Student: A tyrosine stands out at this site, with binder side chains both leaning on it and hydrogen-bonding to it. It belongs to the target, a MarR family winged helix-turn-helix transcriptional regulator from Desulfuromonadales.

Target: MEKIERLEHLYPELLGRMGRLRALVHEGIDLTYNQYKTLLTIAASGRCSLGDLGRELEVAMSSASQMVDRLVAQGLVQRQQDADNRRQVIIRLTPRGQALIGELRRGILARYRKLLKALDPAEQEELVTAFESIARILGKVT

Starting minibinder: MKKFKYTPVDKFDFLLDVLEKLFAAQLKVLQERKEGKLTDEEAEERFKENLKKAKDYIDRYIKN

Here is the predicted structure of the unmutated complex.
């Protein structure tokens, strides 16, 4: 309980600071994070079924379908019939969607690099160690 | 099953996403406890559940 009380004071500050950090990194991206993650997930597979997408995103098939519909309307994603299984629809990025993801990845990476370079080497090491500690501890919870 | 190949920059961005979601979820538990909606025991169980969800996310998107 004492450790929970310490976290109670820390969480609001962390949430606010991390929110500002991510807002800076994603500045100018005209997509919701859910749309962005959906695009990255489709890109990560190259091509996938709606079922594959729903399972990977851990959402219902209807939610995945609605997400895809919005991205199709924006010209970023297309549906096509699976040549090997005509009852199945395959989801792919359009050329415009592929270009957008490449641009976003480069911009996001550049912004993370800029933020990291604002820290001195000791602070950079401290940050990496903190993330390694978080990853290790979360592995034990299971 | 379909394999998804995320880039290193994707994985790092996903790590920040899951940490933000985890912190928001833990803050909500603290607020509900403060409001008397949860016992200390119920709050502790919810904290552990939220940590497990974050670990599962990391295993799915970041460690693969």
């Amino acid at each position: 309980m004492e450790k929970i009380e310490r976290l109670e004071h820390l969480y609001p500050e962390l949430l606010g600071r991390m929110g500002r950090l991510r807002a800076l990194v994603h500045e100018g991206i005209d997509l919701t994070y859910n749309q962005y993650k959906t695009l990255l997930t489709i890109a990560a597979s190259g091509r996938c079924s709606l079922g594959d997408l729903g399972r990977e995103l851990e959402v219902a098939m209807s939610s995945a379908s609605q997400m895809v519909d919005r991205l199709v309307a924006q010209g970023l994603v297309q549906r096509q019939q699976d040549a090997d299984n005509r009852r199945q629809v395959i989801i792919r990025l359009t050329p415009r969607g592929q270009a957008l993801i490449g641009e976003l990845r480069r911009g996001i990476l550049a912004r993370y690099r800029k933020l990291l370079k604002a820290l001195d080497p000791a602070e950079q090491e401290e940050l990496v160690t903190a993330f390694e500690s978080i990853a290790r501890i979360l592995g034990k919870v299971t | 099953m379909k394999k998804f190949k995320y880039t290193p920059v994707d994985k790092f961005d996903f790590l920040l996403d899951v940490l933000e979601k985890l912190f928001a979820a833990q803050l909500k538990v603290l607020q509900e406890r403060k409001e008397g909606k949860l016992t200390d025991e119920e709050a502790e169980e919810r904290f552990k559940e939220n940590l497990k969800k974050a670990k599962d996310y990391i295993d799915r998107y970041i460690k693969n």

Tutor: That is target Y112, which meets the first of the binder's two helices. Every structure and binding outcome here is a model's judgment of the interface, computed rather than measured. Each variant alters the best design so far, the parent.

Student: What about K5→N, L27→Y and K52→L? K5 bonds backbone to backbone with target A44, L27 touches target P12, and K52 grazes target T142.

Tutor: The modelled interaction gets stronger, making this the parent. N5 keeps the bond, Y27 adds target Y11 and L15, and L52 covers target V141 and T142. Extra buried surface may explain it.

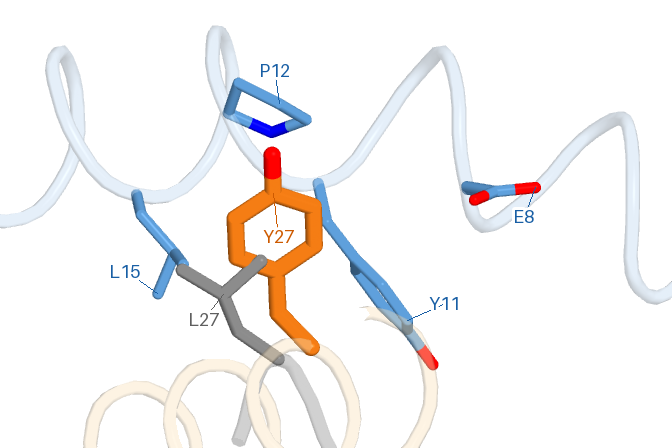
L27→Y, old side chain gray and new orange, with target Y11, P12 and L15 in blue. Only one of the repeated predictions is pictured each time, with dashes for its possible hydrogen bonds; the text goes by what most predictions agree on, which may be fewer bonds.

Student: And F4→K, V9→Q, D13→I and R60→H? Respectively, they touch the target around A44, at R105 and L109, at R22, H26 and Y112, and at E56 and E58.

Tutor: A far poorer predicted binder. No reliable pose emerges, so no single swap can be blamed.

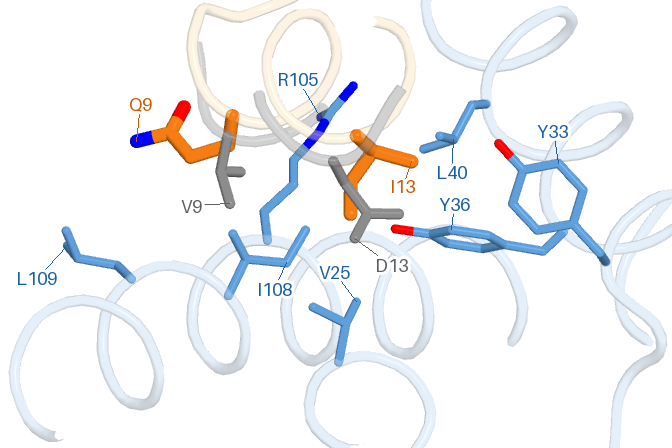
D13→I and V9→Q near target Y36, R105 and L109.

Student: What of F12→P, D13→G, L15→A and L30→I in the first helix? F12 and D13 meet target Y112, L15 target F131, and L30 target E8 and Y11.

Tutor: Binding is far less likely, by the model, which cannot place the binder confidently. Proline and glycine may destabilize the helix.

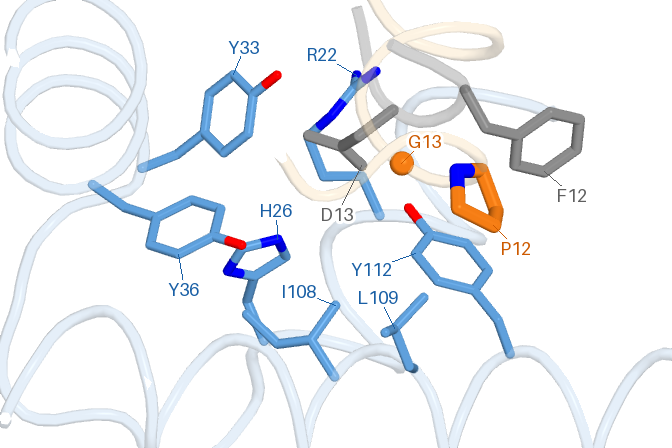
D13→G and F12→P near target R22, H26 and Y112.

Student: Suppose D13→E, Y27→L and Y61→H? D13 salt-bridges target R22, Y27 covers target Y11, P12 and L15, and Y61 touches target K37 and E56.

Tutor: Predicted binding is about unchanged, so the parent stays. E13 trades target R22 for Y36 and I108, while L27 loses target L15 and H61 loses target K37. Gains and losses may cancel.

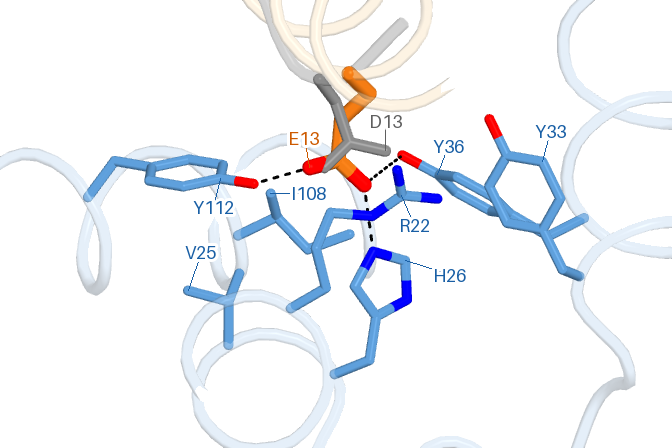
D13→E among target R22, H26, Y36 and Y112.

Student: And D13→E with A43→V, at a second-helix position without steady target contact?

Tutor: This is a better predicted binder and the new parent. E13 hydrogen-bonds to target H26, Y36 and Y112, so its longer reach plausibly helps. V43 still makes no steady contact, though an effect on the fold is possible.

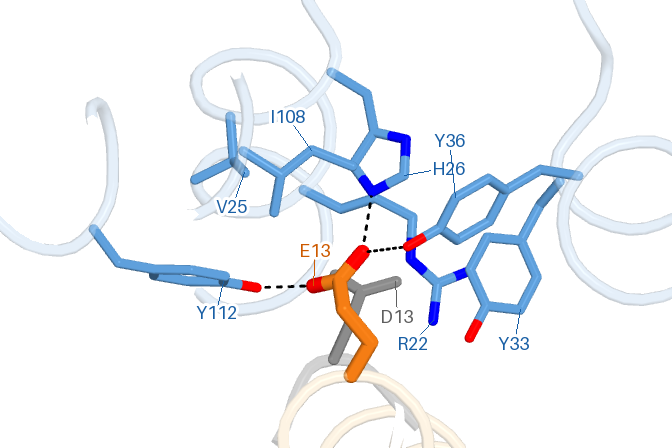
D13→E with target H26, Y36, I108 and Y112.

Student: How about V9→W and E13→L? V9 rests on target R105 and L109, and E13 holds those hydrogen bonds.

Tutor: The modelled interaction gets much weaker. W9 touches target L109 and Y112, and L13 target Y33 and Y36. Leucine cannot supply the hydrogen bonds, a likely cost, though tryptophan's bulk may also matter.

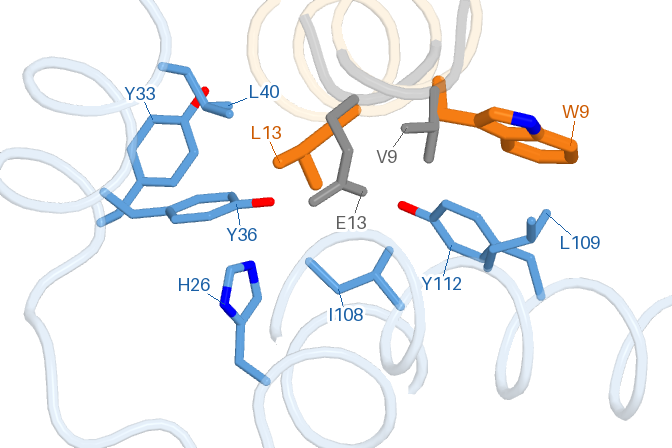
E13→L and V9→W near target Y33, Y36, L109 and Y112.

Student: What follows K2→H, N5→Y and D10→A? K2 touches target S45, C48 and D52, N5 bonds to target A44, and D10 salt-bridges target R105.

Tutor: The variant is less likely to bind, by the model. The pose shifts: H2 disengages, Y5 bonds to the backbone of target L40, and binder F4 leaves target T41, A44 and S45. Losing the salt bridge may contribute.

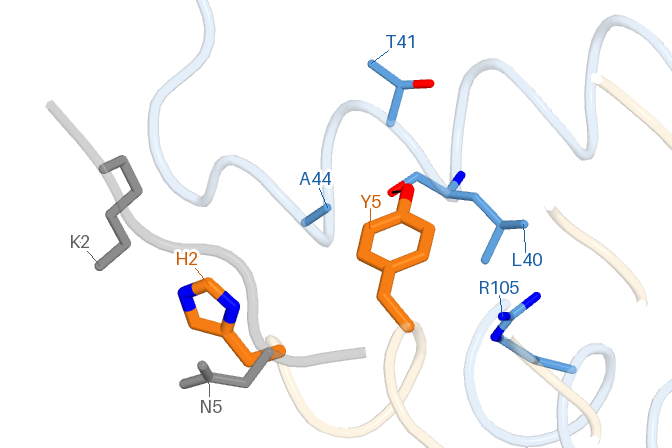
K2→H and N5→Y near target L40 and A44, with the old binder laid onto the new pose.

Student: And K2→V, L51→M and D56→E? K2 also bonds to the backbone of target R47, L51 touches target V141, and D56 has no steady partner.

Tutor: The prediction hardly moves, and the parent stays. V2 keeps only target D52, M51 adds target L138, and binder E56 stays free, perhaps an even trade.

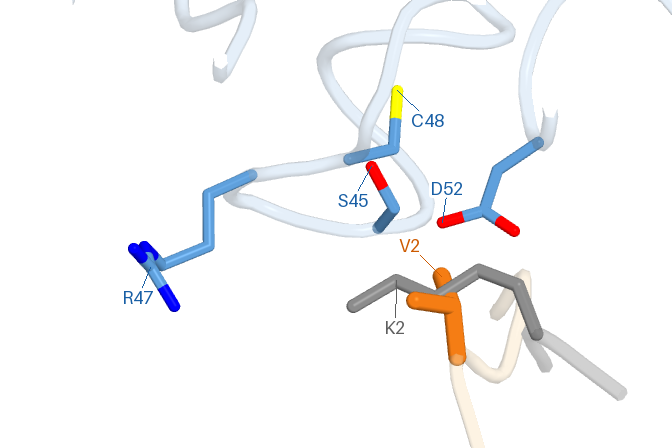
K2→V beside target S45, R47, C48 and D52.

Student: What if K2→V comes with L15→M and Y61→K? Binder L15 touches target F131, and Y61 bonds to the backbone of target E56.

Tutor: Binding becomes more likely, by the model, and these swaps carry forward. V2 touches target D52, M15 loses steady contact, and K61 adds a salt bridge to target E56. That charge pairing may help, but no variant isolates it.

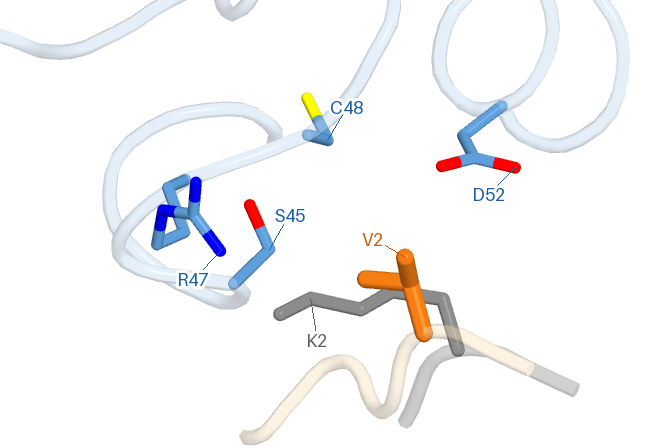
K2→V with target C48 and D52.

Student: Consider N5→Y, V9→Y and L30→I. N5 bonds to target A44, V9 meets target R105 and L109, and L30 target I4, E8 and Y11.

Tutor: That gives a far poorer predicted binder, without a trustworthy pose. Replacing V9 again accompanies a large loss, suggesting limited room there, although other swaps always come along.

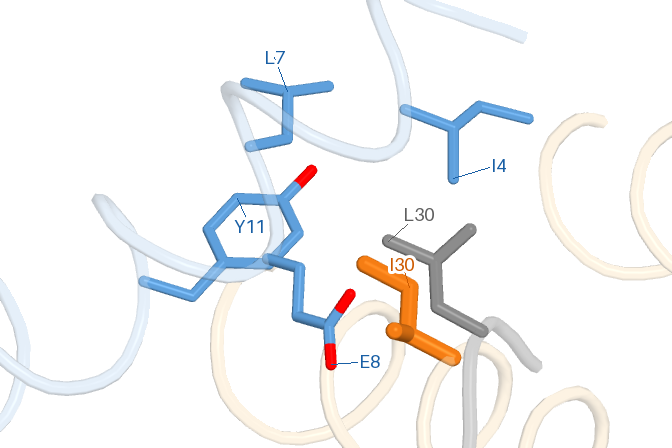
L30→I near target I4, L7, E8 and Y11.

Student: What about F14→N, N50→Q, L51→M and Y57→L? F14 touches target L40, N50 nothing steadily, L51 target V141, and Y57 brushes target E58.

Tutor: The modelled interaction strengthens, giving a new parent. N14 hydrogen-bonds to target K37, M51 adds target L138, L57 settles against target E58, and Q50 stays free. A polar partner may suit that lysine, but the credit cannot be divided.

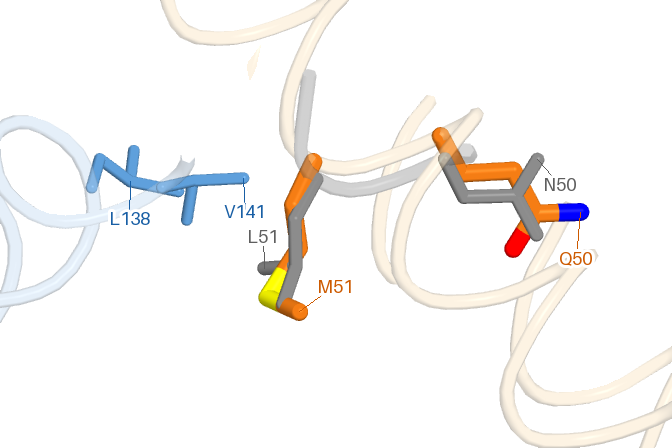
L51→M and N50→Q with target L138 and V141.

Student: And Q26→R, Y27→L, F47→I and I58→V? Q26 hydrogen-bonds to target Y11, Y27 covers target E8, Y11 and P12, and F47 and I58 skim target L7 and L138, respectively.

Tutor: A poorer predicted binder results. R26 loses the hydrogen bond, L27 keeps only target P12, and I47 and V58 lack steady contacts. Thinner coverage around target Y11 may be responsible.

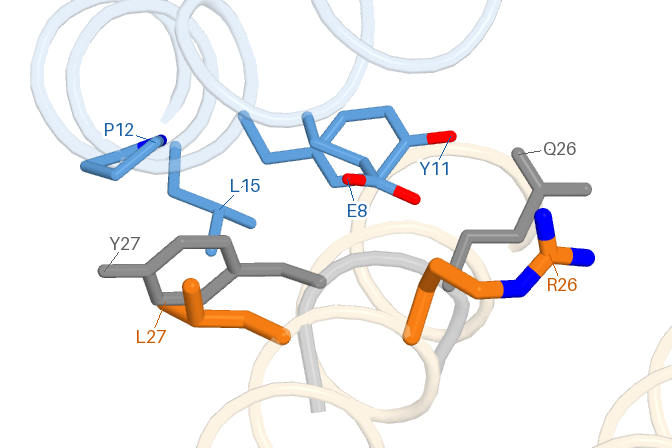
Y27→L and Q26→R beside target E8, Y11 and P12.

Student: Suppose E13→D, N14→F and L52→K restore starting residues? E13 bonds to target H26, Y36 and Y112, N14 to target K37, and L52 covers target V141 and T142.

Tutor: By the model, binding is less likely. D13 regains target R22 but loses Y36, F14 drops the hydrogen bond, and K52 loses target V141. This supports the parent's residues as a group.

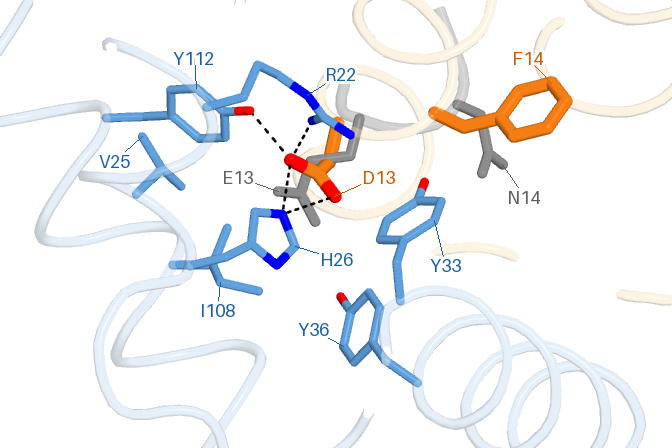
E13→D and N14→F near target R22, Y33 and Y36.

Student: How do E20→H, L52→I and K61→R fare? E20 salt-bridges target R22, L52 covers target V141 and T142, and K61 bonds to target E56.

Tutor: Predicted binding stays level, so the parent remains. H20 exchanges its bridge for contact with target L15 and M18, I52 keeps the same partners, and R61 adds a bridge to target E58, possibly compensating.

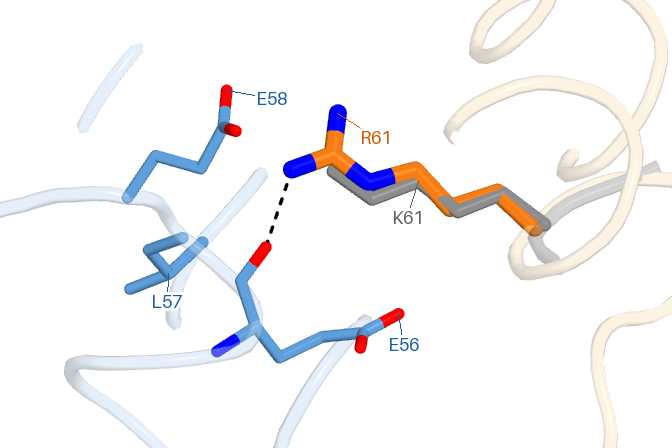
K61→R beside target E56 and E58.

Student: And D17→N with E20→D? D17 hydrogen-bonds to target Y33 and salt-bridges target K37, while E20 pairs with target R22.

Tutor: The modelled interaction gets weaker. Both new side chains only graze the target. Removing one charge and shortening the other's reach probably undoes the salt bridges.

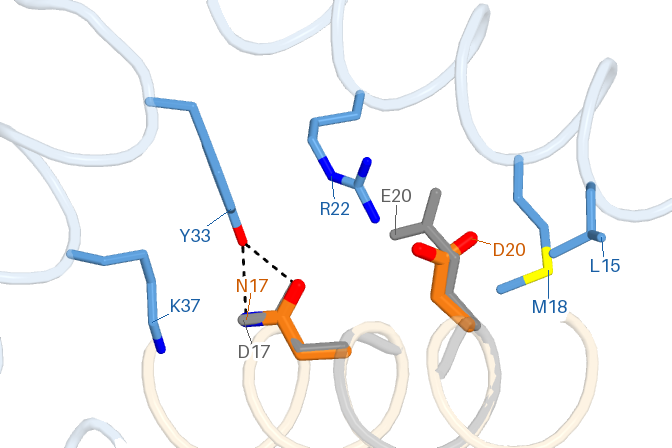
D17→N and E20→D near target R22, Y33 and K37.

Student: What of E35→A, I58→M and K63→F? I58 lightly touches target L138, and the others have no steady contact.

Tutor: This variant is more likely to bind, by the model, and becomes the parent. M58 rests on target L138 and F63, in the tail, on target A135, while A35 stays free. Wider nonpolar coverage is a plausible reason.

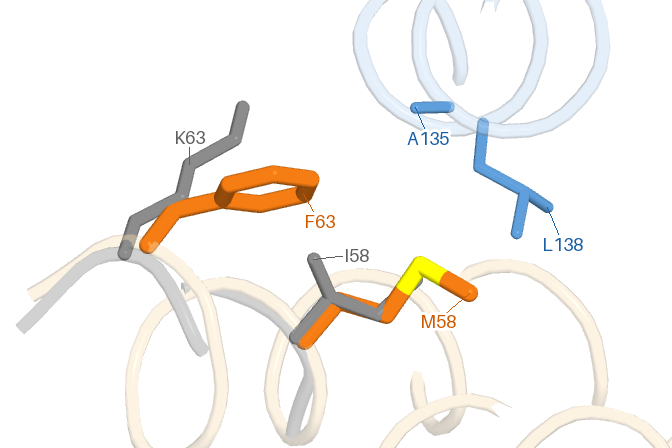
I58→M and K63→F with target A135 and L138.

Student: Which design is best overall?

Tutor: That one, a far better predicted binder than the start, with a confidently modelled interface: MVKFNYTPVDKFENMLDVLEKLFAAQYKVLQERKAGKLTDEEVEERFKEQMLKAKDLMDRKIFN

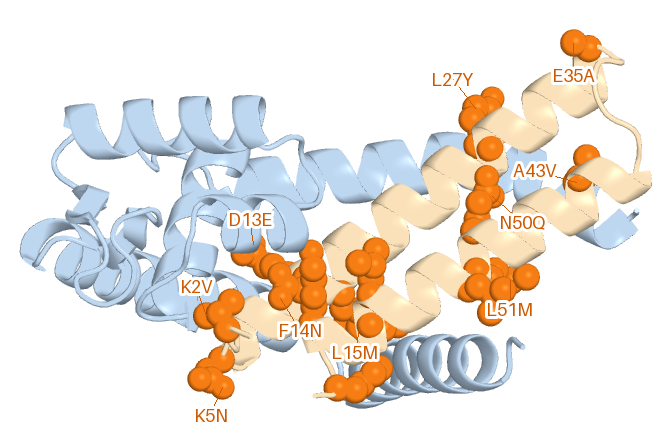
The final complex, target pale blue and binder pale orange, with side chains changed from the start as orange spheres.

Student: So what does this target want?

Tutor: The predictions favor a polar center on the binder's first helix: E13 for target H26, Y36 and Y112, N14 and D17 for target K37, and E20 for target R22. Around it they favor nonpolar or aromatic side chains: F4 near target A44, compact V9 against target L109, F23 and Y27 around target Y11, and M51, L52, M58 and F63 along the target's C-terminal stretch. Lysine or arginine at binder position 61 suits target E56 and E58.

They disfavor larger residues at binder position 9, nonpolar ones at 13, helix breakers there or at 12, and weakening the acids at 17 and 20 together. Since the swaps come in groups, each single-position preference remains an inference.